# Binding a strand edge and its neighboring helix in a GH18 domain-containing protein

A binder at this site must deal with two kinds of chemistry at once. The strand and loop from Q24 to Q29 offer backbone groups that need precisely placed hydrogen-bond partners, while the nearby helix offers nonpolar side chains, V55 and L59, with charged residues close by.

The target is a GH18 domain-containing protein from Bacteroidota, possibly a single domain of it: MFPDTFIALNPDKDYKPTSADSVQLYVTQLPSKPYHEIGILYISTKTNRYDAGVVNQNLAILKKVAAKHGADAIIRLDVTDFNIKGVAVSWE

The starting design is a 93-residue helical minibinder: SLLKIEPQIKKLIQSSNKREAQLILLILAMFLDLVKEIEKEIKDNGDDDEDDDEKLEKKKLKKFIKELKKMKKNFAPDDQNIISKVISIAESN

Modelled complex:
Amino acid sequence: MFPDTFIALNPDKDYKPTSADSVQLYVTQLPSKPYHEIGILYISTKTNRYDAGVVNQNLAILKKVAAKHGADAIIRLDVTDFNIKGVAVSWE
Amino acid sequence: SLLKIEPQIKKLIQSSNKREAQLILLILAMFLDLVKEIEKEIKDNGDDDEDDDEKLEKKKLKKFIKELKKMKKNFAPDDQNIISKVISIAESN
């Protein structure tokens, strides 16, 4: 079990879940349409040399967690040898 | 294989900013995962032929291209441009 994969930025607000398949990933640019940040996504990978297979699994987990909390996209997606992180956002 | 496209991928990384390079590295990590799956399938089927090294590398590259084309749709348009460059490099080899 991955502790603290999602840190809510607006804990008093409930968002209707979205579909994991519809969550759009942003690496090189920020979205051009209005959005608000709803949470921080983080997975520690813990292993450094053989994370190639884990990257695909962890991206799927991030999309699933983001969608559960109402995200339409993940921005600032950042992948290192030791973690994957991003910001869950909802369109305005 | 990665060896076949490595010089062109290095050029692409060298001409890329930090965020673009991170996307290319993510794609390469995905490729390594696919290679492991293909090698497992060959083991399970008992195919072990000396001349199959080139056949195996063609199969790896073809699978890589197929999976990149499917994955590309999950990303924003600017990211898709980078993914398409990697696809183009792979298709030219």

All structures and changes in binding described here come from computation, not experiment. Each step makes one swap in the template, meaning the best design so far.

## The binder's loop and fourth helix

The first step swaps F to W at position 75, in the loop between the binder's third and fourth helices, where the phenyl ring rests against target L25 and V27. Predicted affinity is far lower, and the template stays. No reliable bound arrangement emerges, so the cause can only be inferred: the larger indole may not fit a space that suits phenylalanine.

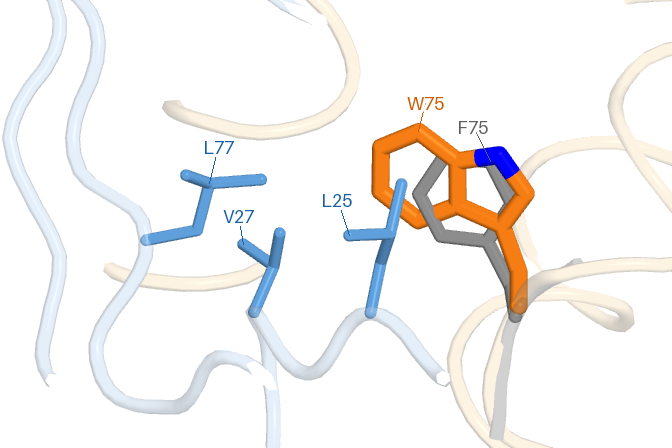
F to W at position 75 near target L25, V27 and L77, with the old side chain in gray, the new one in orange and target residues in blue. Here and below, any dashes link polar atoms that lie close in one sampled model; only those that persist from model to model count as bonds in the text.

Next comes D to E at position 79, in the fourth helix. The aspartate touches target V27 and hydrogen-bonds to the backbone of V27 and T28 and to the T28 side chain. The swap is computed to be strongly unfavorable and is discarded. The binder's placement becomes uncertain; plausibly, an extra methylene carries the carboxylate past its partners.

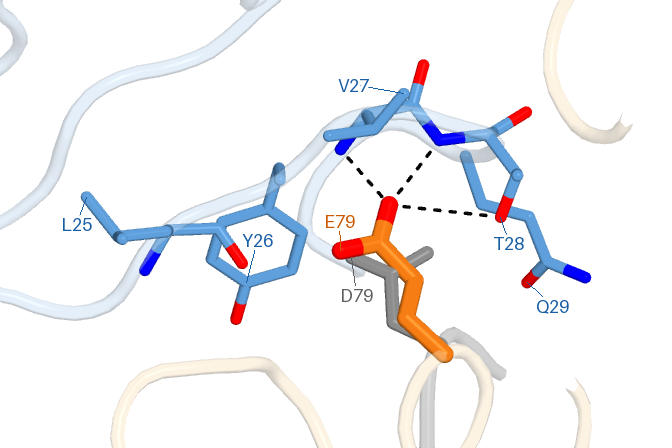
D to E at position 79, beside target residues L25 through Q29.

The third step tries F to Y at position 75, adding a hydroxyl to the ring that meets target L25 and V27. The modelled interaction gets much weaker, so phenylalanine remains. There is no trustworthy complex to inspect, but a hydroxyl needs both room and a polar partner, and this greasy patch may offer neither.

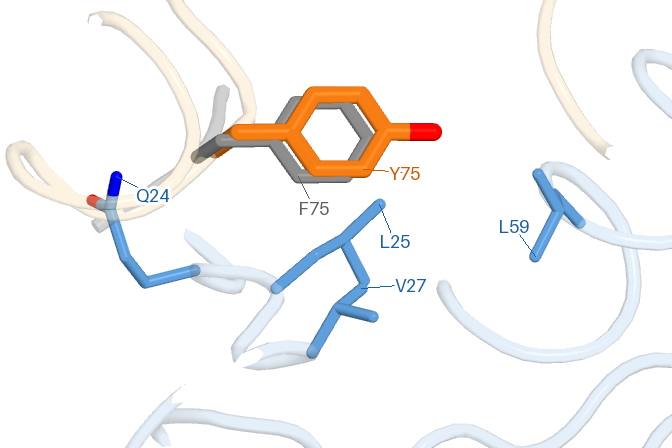
F to Y at position 75, with target Q24, L25, V27 and L59.

One residue along, the swap is A to G at position 76. The alanine touches target Y26 and forms a backbone-to-backbone hydrogen bond with L25. This is computed to be favorable, and G76 enters the template. Glycine keeps the backbone bond but gives up Y26, while binder D33 leaves target G53 and binder N74 loses its bond to K63. Lost contacts do not explain a gain; perhaps glycine's conformational freedom lets the loop meet the strand with less strain.

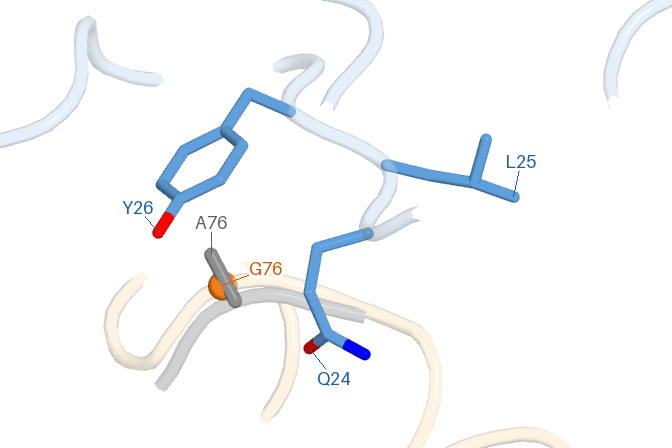
A to G at position 76, next to target Q24, L25 and Y26.

The fifth step repeats D to E at position 79 with the glycine in place, the aspartate still bonded to target V27 and T28. Predicted affinity is again far lower, and the swap is dropped. No dependable binding mode appears, which suggests that the altered loop cannot make room for the longer acid.

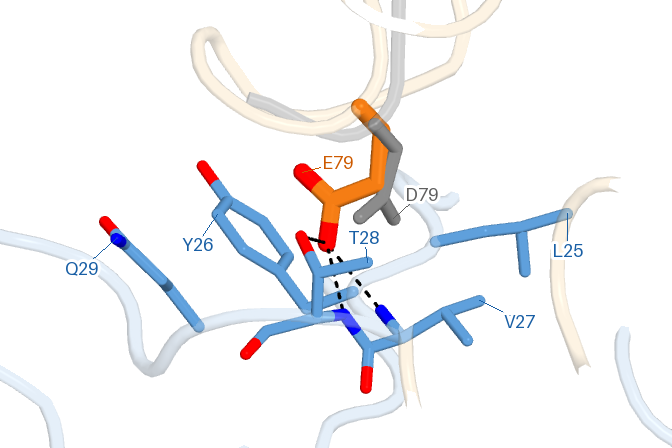
D to E at position 79 in the G76 template, beside target L25 through Q29.

## Side chains around target V27

In the binder's second helix, the next swap is R to K at position 19. The arginine lies against target T28 and hydrogen-bonds to the backbone of V27 and L77. The modelled interaction gets weaker, and arginine stays. Lysine keeps the T28 contact but neither bond, although binder D33 gains one to the backbone of target G53. In this arrangement, the broad guanidinium group probably bridges carbonyls that a single amino group cannot.

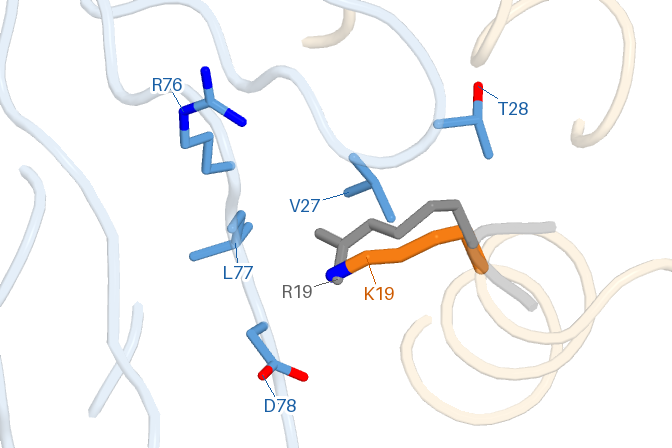
R to K at position 19, with target V27, T28, R76, L77 and D78.

The seventh step swaps F to M at position 75, replacing the ring against target L25 and V27 with a flexible nonpolar chain. It is computed to be highly unfavorable and is not kept. The complex cannot be placed with confidence. Since larger rings also fare poorly, the site seems to select for phenylalanine's shape as well as its hydrophobicity.

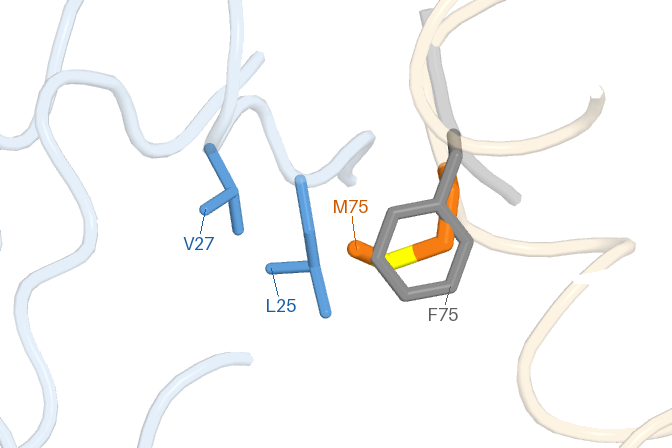
F to M at position 75, facing target L25 and V27.

## The face toward the target's helix

The swap A to R at position 29 alters a second-helix residue that touches target V55. Predicted affinity is higher, and R29 joins the template. The arginine keeps V55, reaches V79 and T80, hydrogen-bonds to the V79 backbone and forms a salt bridge with D81. Binder E37 and D79 gain contact with target A52 and T28 respectively, while binder M30 leaves N56 and binder Q22 loses a hydrogen bond. The gain probably comes from a long side chain reaching polar partners that alanine cannot.

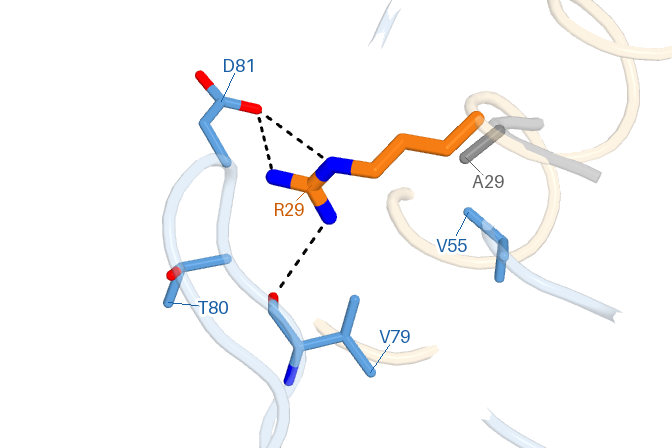
A to R at position 29, with target V55, V79, T80 and D81.

The ninth step makes the swap E to D at position 67, in the third helix, where the glutamate has no lasting contact with the target. The modelled interaction gets much stronger, and D67 is carried forward.

The binder shifts on the target. D67 now sits against A52, and its backbone hydrogen-bonds to N56. Binder L26 and R29 settle against target Y50, with R29 giving up T80 and its bond to V79. Binder R19 loses its bond to L77 and moves near the like-charged target R76. The shorter acid may allow a closer approach to the target's helix, so the benefit likely belongs to the whole rearrangement.

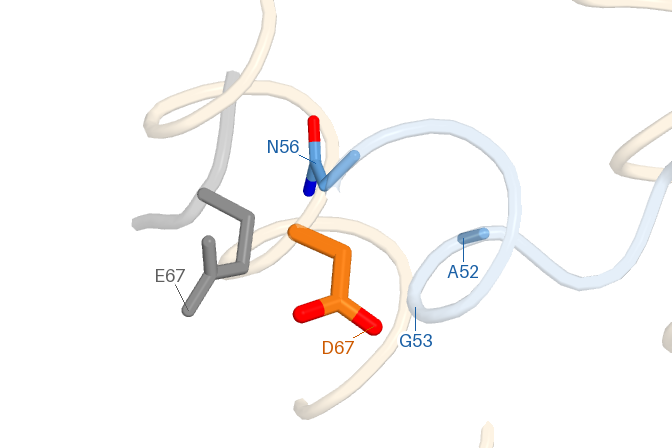
E to D at position 67, near target A52, G53 and N56.

## The nonpolar patch and target Y50

In the shifted complex, binder F75 contacts target L25, L59 and L77, and the next step retries F to M at position 75. Predicted affinity is lower, so the template is unchanged. Methionine reaches only L25. Binder E20, M30 and D79 also lose contact with target T28, V55 and Y26 respectively, and a new salt bridge between binder D33 and target R49 does not compensate. The flat ring apparently spans these leucines better than a thin chain.

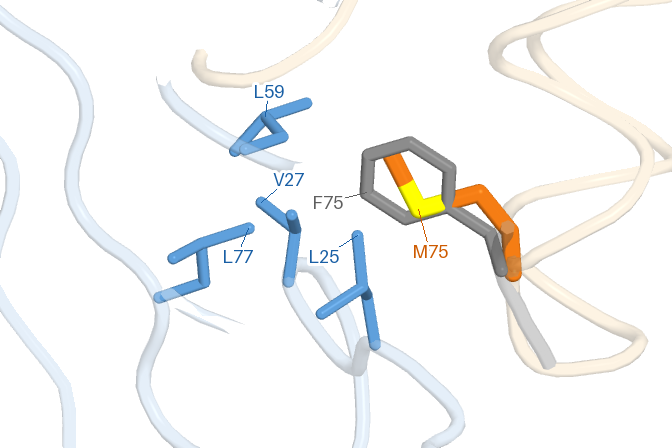
F to M at position 75, among target L25, V27, L59 and L77.

Then comes R to L at position 29, where the arginine now lies against target Y50. The swap is computed to be very unfavorable and is set aside. Leucine still touches Y50, and binder F75 gains V27, but binder F64 leaves A52 and binder R19 moves away from R76. These changes hardly explain so large a loss. Arginine may interact with the tyrosine ring, or with nearby acidic residues, in ways that a branched hydrocarbon cannot.

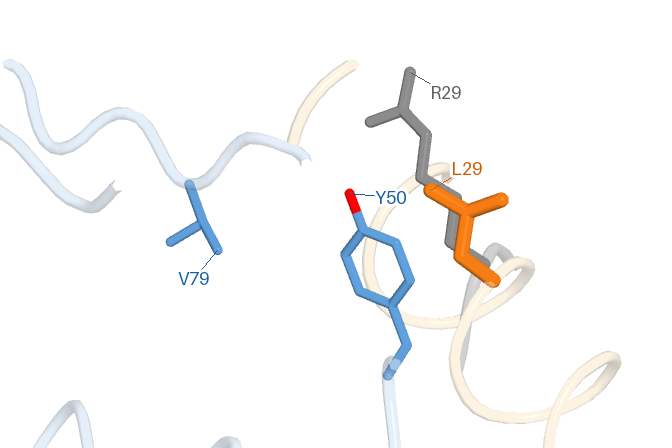
R to L at position 29, with target Y50 and V79.

The twelfth step swaps M to F at position 71, a third-helix residue touching target L59. Predicted affinity is about the same, and methionine is retained. The ring meets both V55 and L59, and binder D33 forms a salt bridge with target R49, while binder D79 loses Y26. This spot seems to accept either nonpolar shape without rewarding the added contact.

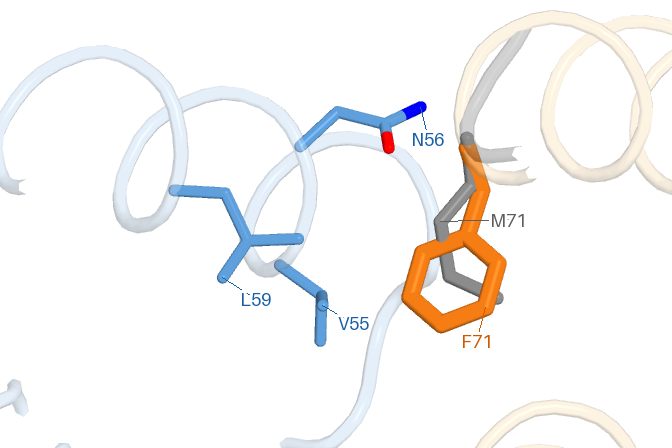
M to F at position 71, beside target V55, N56 and L59.

## The rim, from target T28 to Y50

Binder R19 now touches target T28, bonds to the V27 backbone and sits near R76. With R to F at position 19, the modelled interaction is essentially unchanged, and the template stands. Phenylalanine keeps only the T28 contact. Losing a hydrogen bond may be offset by removing a positive charge from beside R76.

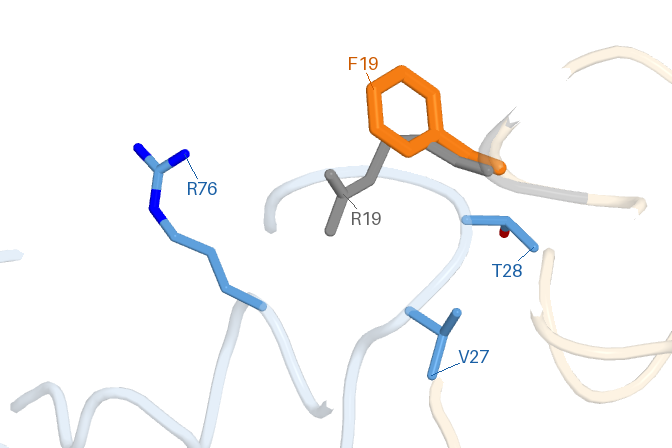
R to F at position 19, with target V27, T28 and R76.

The following step revisits R to K at position 19, starting from the same contacts with target V27, T28 and R76. It is computed to be roughly neutral and is not adopted. Lysine also keeps only T28. This swap carried a predicted cost when arginine bonded to L77 as well, so the shift seems to have made the position less demanding.

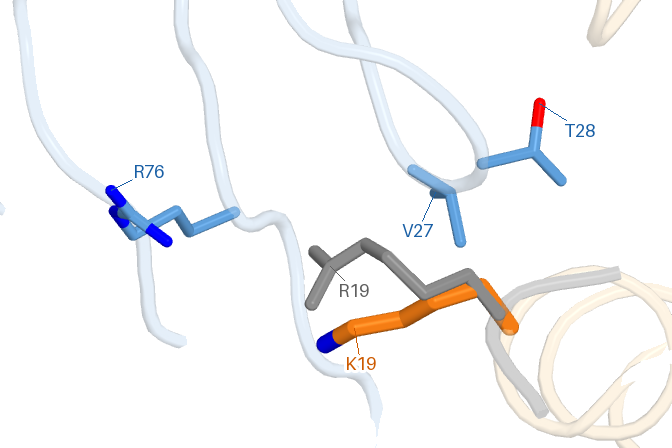
R to K at position 19 in the shifted complex, with target V27, T28 and R76.

At the start of the fourth helix, D to E at position 78 lengthens an acid that touches target Q29. Predicted affinity shows little change, and aspartate stays. Glutamate makes the same contact. Unlike its neighbor D79, this residue has no hydrogen bonds to the target to preserve, which may explain the tolerance.

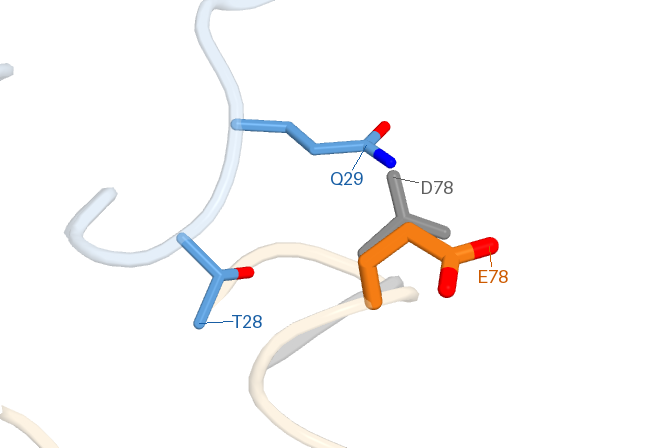
D to E at position 78, next to target T28 and Q29.

The swap R to A at position 29 trims the side chain lying against target Y50 back to its original form. The modelled interaction gets weaker, and arginine is kept. Alanine still touches Y50, and binder R19 again moves away from target R76. As with leucine, mere contact appears insufficient, pointing to arginine's charge or reach.

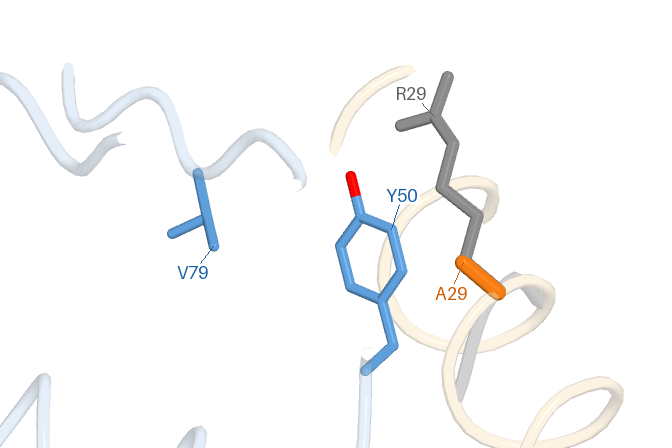
R to A at position 29, with target Y50 and V79.

## The whole interface

The best design carries A to G at position 76, A to R at position 29 and E to D at position 67. Its predicted affinity is far higher than that of the start, and its interface is modelled with confidence.

Its sequence is: SLLKIEPQIKKLIQSSNKREAQLILLILRMFLDLVKEIEKEIKDNGDDDEDDDEKLEKKKLKKFIKDLKKMKKNFGPDDQNIISKVISIAESN

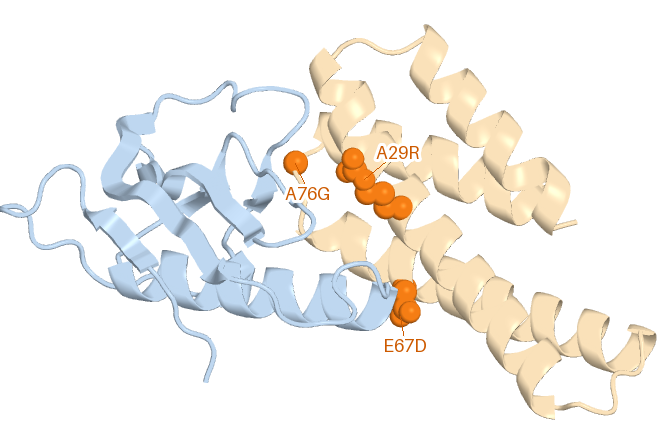
The final complex, with the target in pale blue, the binder in pale orange and the side chains that differ from the start as orange spheres.

The predictions favor a binder that follows the target's strand closely. Binder N74 and G76 pair with the L25 backbone, and a short carboxylate at position 79 bonds to target V27 and T28. Position 75 calls for a plain phenyl ring against target L25, L59 and L77. Toward the target's helix, the models prefer aspartate at position 67 beside A52 and N56, and arginine at position 29, which joins binder L26 and M30 around target Y50.

In the final arrangement, positions 19, 71 and 78 tolerate the alternatives tried, with no predicted gain. The choices to avoid, on these predictions, are glutamate at 79, tryptophan, tyrosine or methionine at 75, and leucine or alanine at 29.